Scientist: A tryptophan on a strand marks this site on the Holliday junction resolvase from Candidatus Marsarchaeota. The target sequence, possibly a single domain, is: MVNANKASRRKGWGYRKKKNPKNRNYVRGRAREYRVIRRLLKEGAVWVVRSYASHGPIDITAVFPDRVRLIQVKKEYLPPKERRELEGLALSFSAQNIQVEVWLSKNGRFQIEVIKPPRNS

The starting nanobody is: EVQLVESGGGLVQPGGSLTLSCAASGFTSGIFLMAWYRQAPGKKRELVAGISSDGSTYYMDSVKGRFTISRDNAKNSVYLQMNSLRAEDTAVYYCATLAYYSGSFSFVWGQGTLVTVSS

The two are predicted to dock like this:
Amino acid sequence: MVNANKASRRKGWGYRKKKNPKNRNYVRGRAREYRVIRRLLKEGAVWVVRSYASHGPIDITAVFPDRVRLIQVKKEYLPPKERRELEGLALSFSAQNIQVEVWLSKNGRFQIEVIKPPRNS
Amino acid sequence: EVQLVESGGGLVQPGGSLTLSCAASGFTSGIFLMAWYRQAPGKKRELVAGISSDGSTYYMDSVKGRFTISRDNAKNSVYLQMNSLRAEDTAVYYCATLAYYSGSFSFVWGQGTLVTVSS
């Protein structure tokens, strides 16, 4: 069991202060996410929600009629530490209709990988 | 972790109204979306309505204009106002949440509340 910090409980769920997006890298990251969202809607997602950095490693939650896809969007590659985080999430959901994915942006195209739980050995 | 308690289900005549409530407790600061699903006997569970921390909402086509989702951040609760109810709305309604806390995501379901729309 993980205790909630007191300040977090006083604000309740749904409260969120928007970041100031003057940073060019922040703006470019948002453009990639909007492209992912558009593609997911064309693929049949019924509801697509962006997460902010304060909500962990998942950038986009896409709800489909038969599953939920939890997506991290990255430029070019997925660092090993971040891969281990996503693998841990995939393990948490292995018995559910929830997929953890990374979409790697290269040369204007996405390479999409479904992340599997870590292998025991 | 987050716990969800639904309430407000019951028996209602066609054309009637009900308000469903879902109260979240535990570590709720990490919740970034809450949603209502429903499951009729012999059918797959389907997403009915949702609301995110940014205020983004979703409604399935058959309930648009009849159902309204809202939230009360101070009470860590969401509500589903169901108007103009039809027999096809009969189902067990489940509240669900996706929350991020201490390096992990949690996808949590309530136990469900039965809505019966019958003459």
């Amino acid at each position: 069991m993980v205790n909630a910090n007191k300040a977090s409980r006083r604000k309740g769920w749904g409260y969120r202060k928007k970041k100031n997006p003057k940073n060019r890298n922040y703006v470019r990251g948002r453009a990639r996410e909007y492209r992912v969202i558009r593609r997911l809607l064309k693929e049949g997602a019924v509801w697509v929600v962006r997460s902010y950095a304060s909500h962990g490693p998942i950038d986009i939650t896409a709800v489909f009629p038969d599953r939920v896809r939890l997506i991290q969007v990255k430029k070019e590659y997925l660092p090993p530490k971040e891969r281990r985080e996503l693998e841990g999430l995939a393990l948490s959901f292995s018995a559910q209709n929830i997929q953890v994915e990374v979409w790697l942006s290269k040369n204007g195209r996405f390479q999409i990988e479904v992340i599997k739980p870590p292998r025991n050995s | 972790e987050v716990q969800l308690v639904e309430s407000g289900g019951g028996l209602v005549q066609p054309g009637g109204s009900l308000t469903l409530s879902c109260a979240a407790s535990g570590f709720t600061s990490g919740i970034f979306l809450m949603a209502w699903y429903r499951q009729a006997p012999g059918k797959k569970r389907e997403l009915v309505a949702g609301i995110s921390s940014d205020g983004s909402t979703y409604y399935m086509d058959s309930v648009k204009g009849r159902f309204t989702i809202s939230r009360d951040n101070a009470k860590n609760s969401v509500y589903l106002q169901m108007n103009s109810l039809r027999a096809e709305d009969t189902a067990v309604y489940y509240c669900a949440t996706l929350a991020y806390y201490s390096g992990s995501f949690s996808f949590v379901w309530g136990q469900g509340t039965l809505v019966t729309v019958s003459s």

How do they meet?

Colleague: That tryptophan is target W47, and binder L33, L47 and Y58 rest against it, while CDR3 reaches the target's H55 loop and hydrophobic residues nearby. Numbering runs sequentially along each chain and follows no antibody scheme. Every structure and binding outcome here is a computer prediction, and none is measured.

Scientist: What does F32T+G50Y do? In CDR1, F32 lies against target V49, H55 and T61, and in CDR2, G50 grazes target W47.

Colleague: It is predicted to destabilize the complex greatly, leaving no reliable pose, so the starting design stays. Tyrosine may not fit where glycine sits, but either mutation could be responsible.

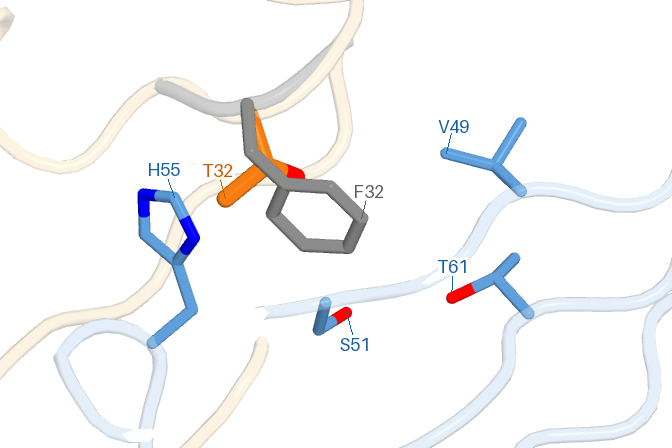
F32T laid onto the earlier pose, with the old side chain gray, the new one orange, and target V49, H55 and T61 blue. The close-ups each come from a single predicted structure, whose polar contacts are dashed; only those that persist from model to model count as bonds in the text.

Scientist: And S29H+Y100S? S29 in CDR1 has no lasting contact, while Y100 in CDR3 covers target H55, G56 and P57.

Colleague: Predicted stability is about unchanged, and neither mutation is kept. The pose shifts, S100 hydrogen-bonds to the target's H55 backbone, and binder F105 picks up target G56 as F32 leaves target H55 and T61. These exchanges may cancel out.

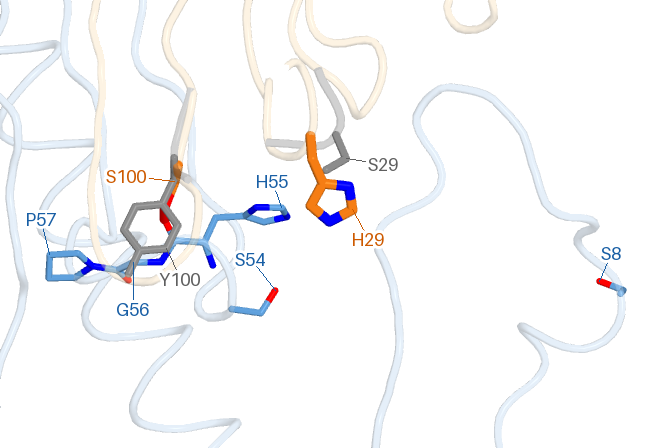
S29H+Y100S with target H55, G56 and P57.

Scientist: Take M34D+S52V+Y58D+S104Y. M34 in CDR1 brushes target W47. In CDR2, S52 meets target V49 and Y58 meets V46 and W47. S104 in CDR3 has no regular partner.

Colleague: The predicted loss is large, with no dependable pose, and all four are dropped. Aspartates beside a hydrophobic patch may be costly to strip of water, though no single cause is isolated.

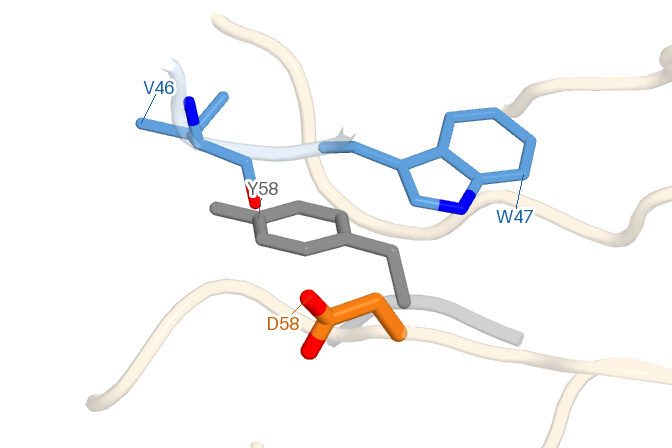
Y58D laid onto the earlier pose, with target V46 and W47.

Scientist: What about F32I+I51L? F32 again starts on target V49, H55 and T61, and I51 in CDR2 just reaches target W47.

Colleague: This pair is predicted to stabilize the complex and becomes the best design so far. I32 only skims target V49, S51 and H55, while L51 settles against target W13. That hydrophobic contact may help, but the two mutations cannot be separated.

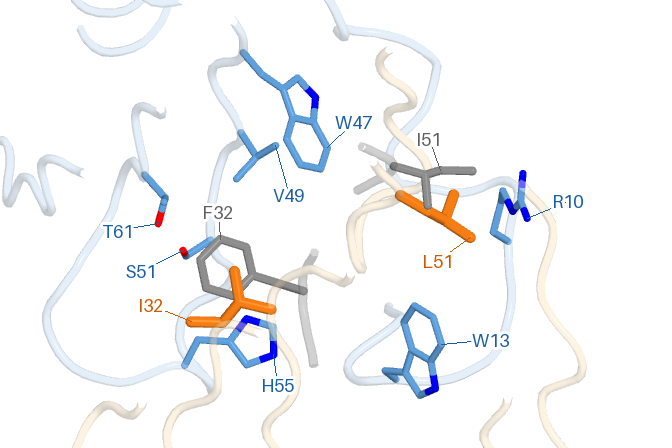
F32I+I51L with target W13, W47, V49 and H55.

Scientist: From there, what does L33A+S53D give? L33 in CDR1 sits on target W47 and V49, and S53 in CDR2 on target G14.

Colleague: A large predicted loss, so it is set aside. D53 forms a salt bridge with target R16, but A33 keeps only W47, and binder S56 loses its hydrogen bond to that tryptophan. The charge pair may not repay the lost packing.

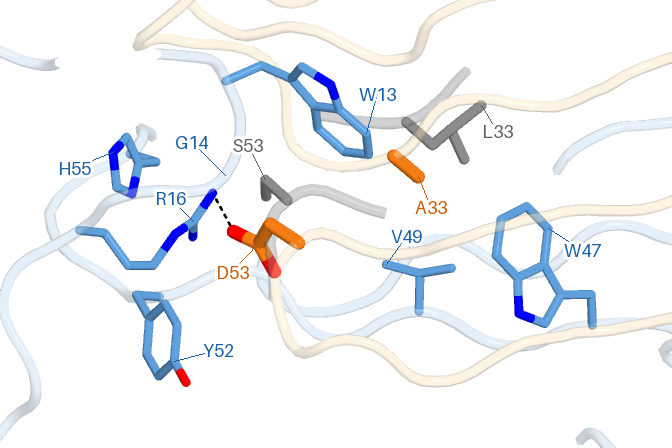
L33A+S53D with target G14, R16, W47 and V49.

Scientist: Consider L51I+S53D+D54S+S56R, all in CDR2. The first three touch target W13, G14 and Y52 respectively, and S56 hydrogen-bonds to target W47.

Colleague: They are predicted to destabilize the complex and are not kept. I51 and S54 retain their partners, and D53 meets target Y52 and hydrogen-bonds to H55. R56 hardly reaches target W47, so the missing bond there may contribute.

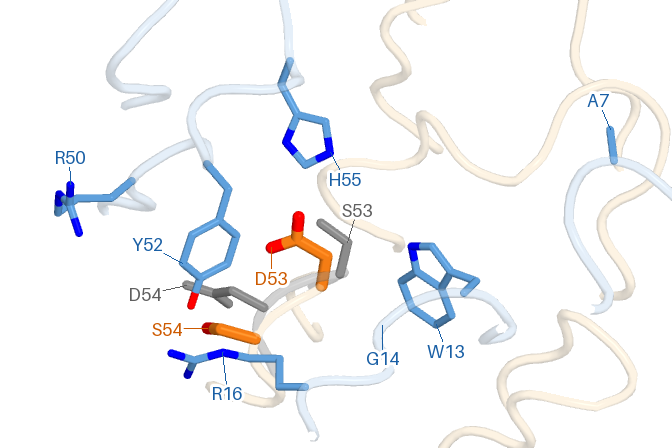
S53D+D54S with target G14, Y52 and H55.

Scientist: How does S52G+D54E+L98R+S106R fare? S52 contacts target W47 and V49, and D54 target Y52. In CDR3, L98 rests on target T61 and S106 brushes F93.

Colleague: It brings a large predicted loss and is discarded. There is no trustworthy pose to explain why, although burying arginine's charge in place of leucine could be unfavorable.

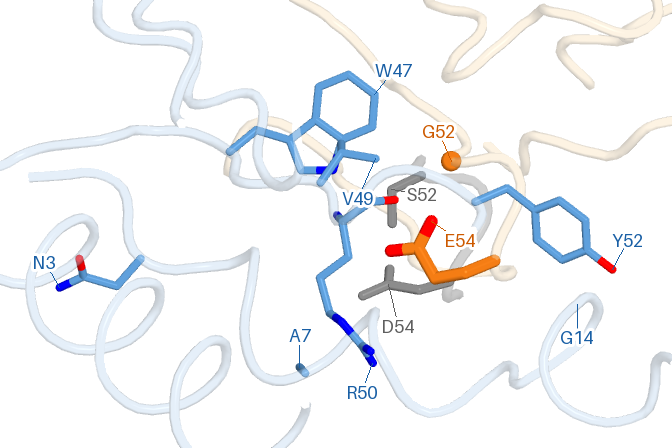
S52G+D54E with target W47, V49 and Y52.

Scientist: And I31N+L33I in CDR1? I31 leans on target W13, and L33 on target W47 and V49.

Colleague: The prediction is essentially level, so the best design so far stands. I33 holds both partners, while N31 has no persistent contact. This suggests that a similar hydrophobic side chain serves at binder position 33 and that the contact from 31 is dispensable.

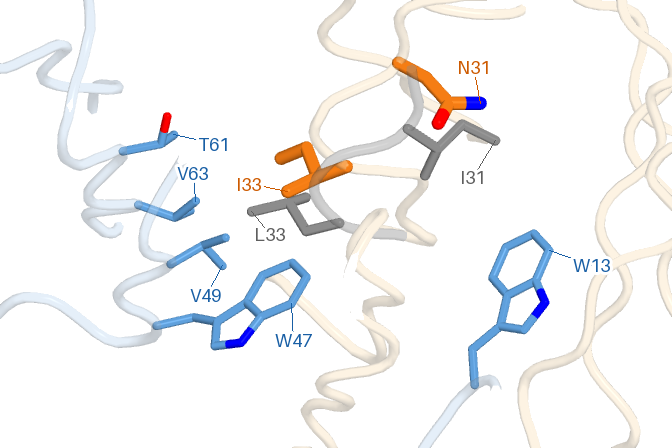
I31N+L33I with target W13, W47 and V49.

Scientist: In CDR3, what about L98D+Y100W+F105Y+S106D? L98 touches target T61, and Y100 the H55 loop. F105 lies against target P57, I58, L89 and F93, and S106 grazes F93.

Colleague: The set is predicted to destabilize the complex strongly and is dropped. D98 hydrogen-bonds to target T61, W100 stays on the loop, and Y105 trades target P57 for L70. With D106 still near target F93, the cost may come from putting acids in hydrophobic surroundings.

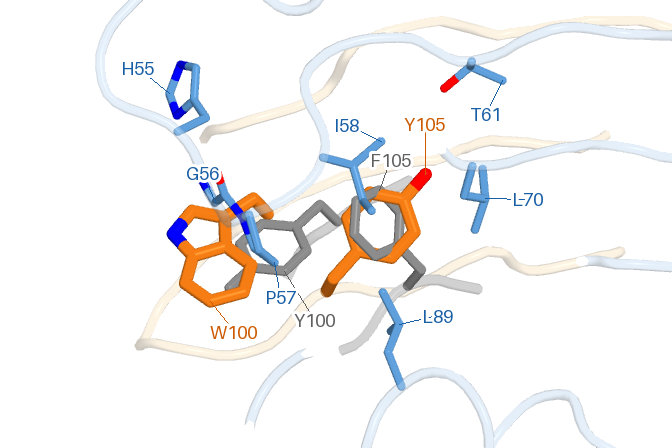
Y100W+F105Y with target H55, P57, I58, L70 and L89.

Scientist: What happens with S52F+S56R? S52 sits against target W47 and V49, and S56 hydrogen-bonds to that same W47.

Colleague: A large predicted loss rules this design out. F52 contacts target W47, but the pose moves and binder L33, L47 and Y58 all come off it, while R56 makes only glancing contact. The added ring may displace the tryptophan's other partners.

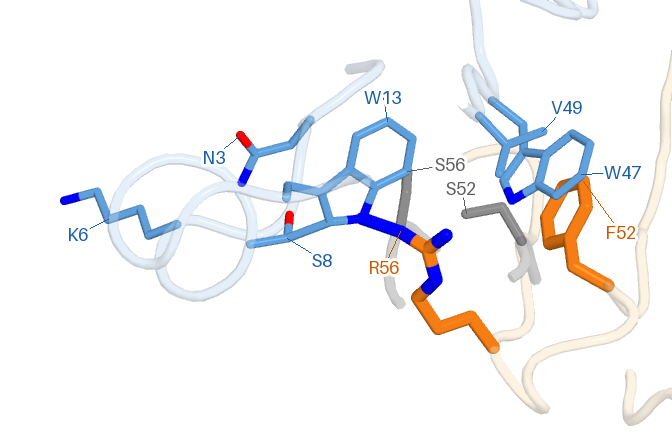
S52F+S56R with target W47 and V49.

Scientist: Take G30N+I31F+Y58K+F107W. G30 in CDR1 has no settled contact, I31 touches target W13, Y58 covers target V46 and W47, and F107 in CDR3 meets target I98.

Colleague: That is a predicted gain, and all four carry forward. W107 spans target V68, F93 and I98. K58 stays on target W47 and hydrogen-bonds to the V46 backbone, N30 brushes target H55, and F31 has no lasting partner. The pose shifts, bringing binder M60 onto target V46 while giving up contacts with target W13 and the hydrogen bond from binder S56. The larger ring at 107 plausibly covers its hydrophobic patch better, though its share is unknown.

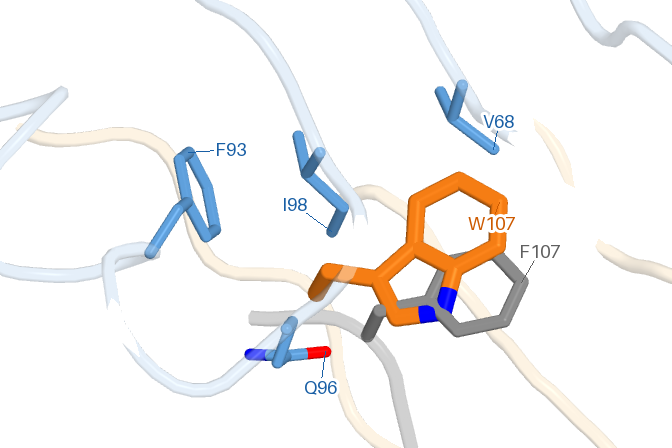
F107W with target V68, F93, Q96 and I98.

Scientist: On that design, what does S53W+F105Y do? S53 now lacks a steady partner, and F105 touches target H55, G56, P57, I58 and L89.

Colleague: Together they are predicted to stabilize the complex, giving a new best design so far. W53 lies against target Y52 and H55 and hydrogen-bonds to the R50 backbone. Y105 keeps the old contacts, adds target F93, and bonds to the backbone of H55 and I58. The pose shifts and binder K58 loses its backbone bond. Both new rings carry a polar group, which probably suits a surface that mixes hydrophobic side chains with accessible backbone.

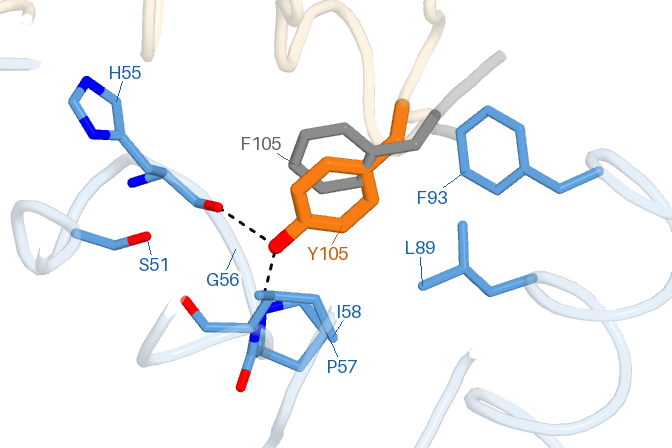
F105Y with target H55, P57, I58, L89 and F93.

Scientist: And S52Y+W53V? S52 touches target V49, and W53 has those contacts with target R50, Y52 and H55.

Colleague: The predicted loss is large, no credible pose remains, and neither is kept. Crowding at 52 or removal of the ring at 53 could each explain it.

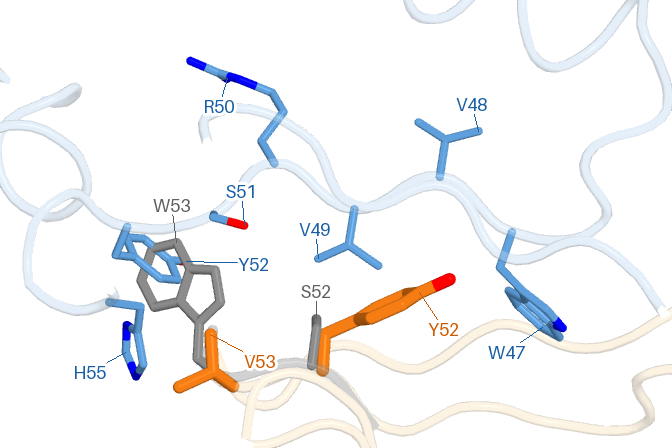
S52Y+W53V with target V49, R50, Y52 and H55.

Scientist: What about L98W+Y100L? L98 rests on target T61, and Y100 on target H55, G56 and P57.

Colleague: This design is predicted to destabilize the complex severely and is set aside. W98 reaches target I58, L70 and F93 and hydrogen-bonds to T61. However, the pose shifts, L100 moves to target W13, and binder I32 and W53 lose target H55. The bulky tryptophan may gain its contacts at its neighbors' expense.

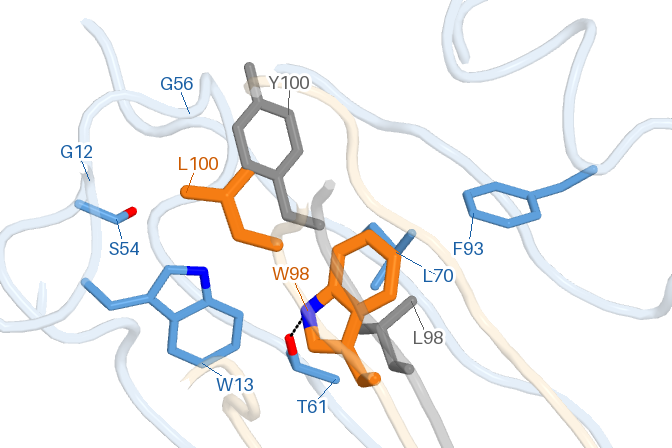
L98W+Y100L with target W13, T61, L70 and F93.

Scientist: Consider K58W+L98W+Y100S+Y105F. K58 touches target W47, L98 target T61, and Y100 the H55 loop. Y105 spans that loop and target L89 and F93, with its backbone bonds.

Colleague: It is a large predicted loss, so nothing carries forward. W58 engages target V46 and W47, and W98 again reaches target I58, L70 and F93. But S100 loses steady contact, and F105 keeps only target H55, G56 and P57, without hydrogen bonds. W98 may compete for the space binder residue 105 uses, and the missing hydroxyl there may add to the cost.

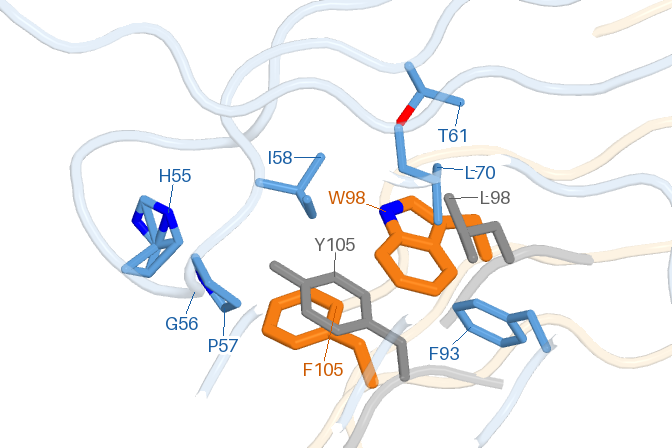
L98W+Y105F with target H55, I58, T61, L70 and F93.

Scientist: How does F31W+Y100F fare? F31 now grazes target H55, and Y100 covers target H55, G56 and P57.

Colleague: Predicted stability hardly moves, and the pair is not adopted. F100 keeps the same partners, suggesting that this hydroxyl matters little. The W31 backbone hydrogen-bonds to target H55, and binder N30 to the target's S54 backbone, without evident benefit.

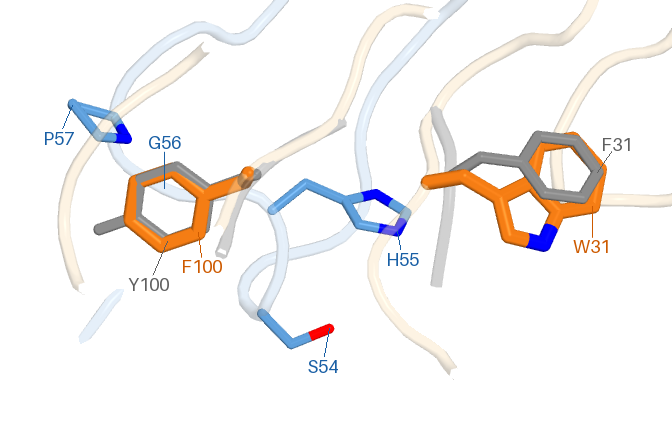
F31W+Y100F with target S54, H55, G56 and P57.

Scientist: Which design ranks highest overall?

Colleague: The one carrying G30N+I31F+F32I+I51L+S53W+Y58K+F105Y+F107W, a large predicted gain over the start with a confidently modelled interface: EVQLVESGGGLVQPGGSLTLSCAASGFTSNFILMAWYRQAPGKKRELVAGLSWDGSTKYMDSVKGRFTISRDNAKNSVYLQMNSLRAEDTAVYYCATLAYYSGSYSWVWGQGTLVTVSS

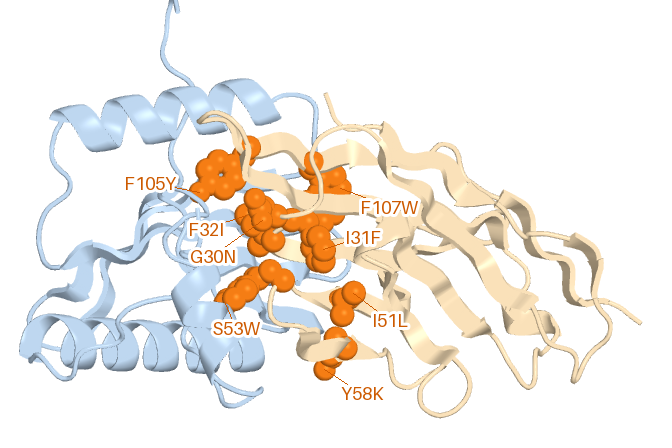
The whole final complex, with the target pale blue, the binder pale orange, and side chains that differ from the start as orange spheres.

Scientist: So what does this target want from a binder?

Colleague: The predictions favor hydrophobic packing backed by hydrogen bonds to the target's backbone. On the binder, that means W53 against target Y52 and H55, Y105 between the H55 loop and the helix bearing L89 and F93, and W107 over target V68 and I98. Binder L33, framework L47 and K58 cover target W47, with I32 on target H55 and M60 on target V46. Either tyrosine or phenylalanine at binder position 100 covers the loop, though serine is tolerated in one design.

They also favor keeping the binder's small S52 and medium-sized, hydrophobic L98, since every design replacing either shows a large predicted loss. Avoid bulk at 52 and charge or bulk at 98, and be wary of alanine at 33, aspartate at 53 and arginine at 56. Because the mutations always come in groups, each of these preferences remains an inference.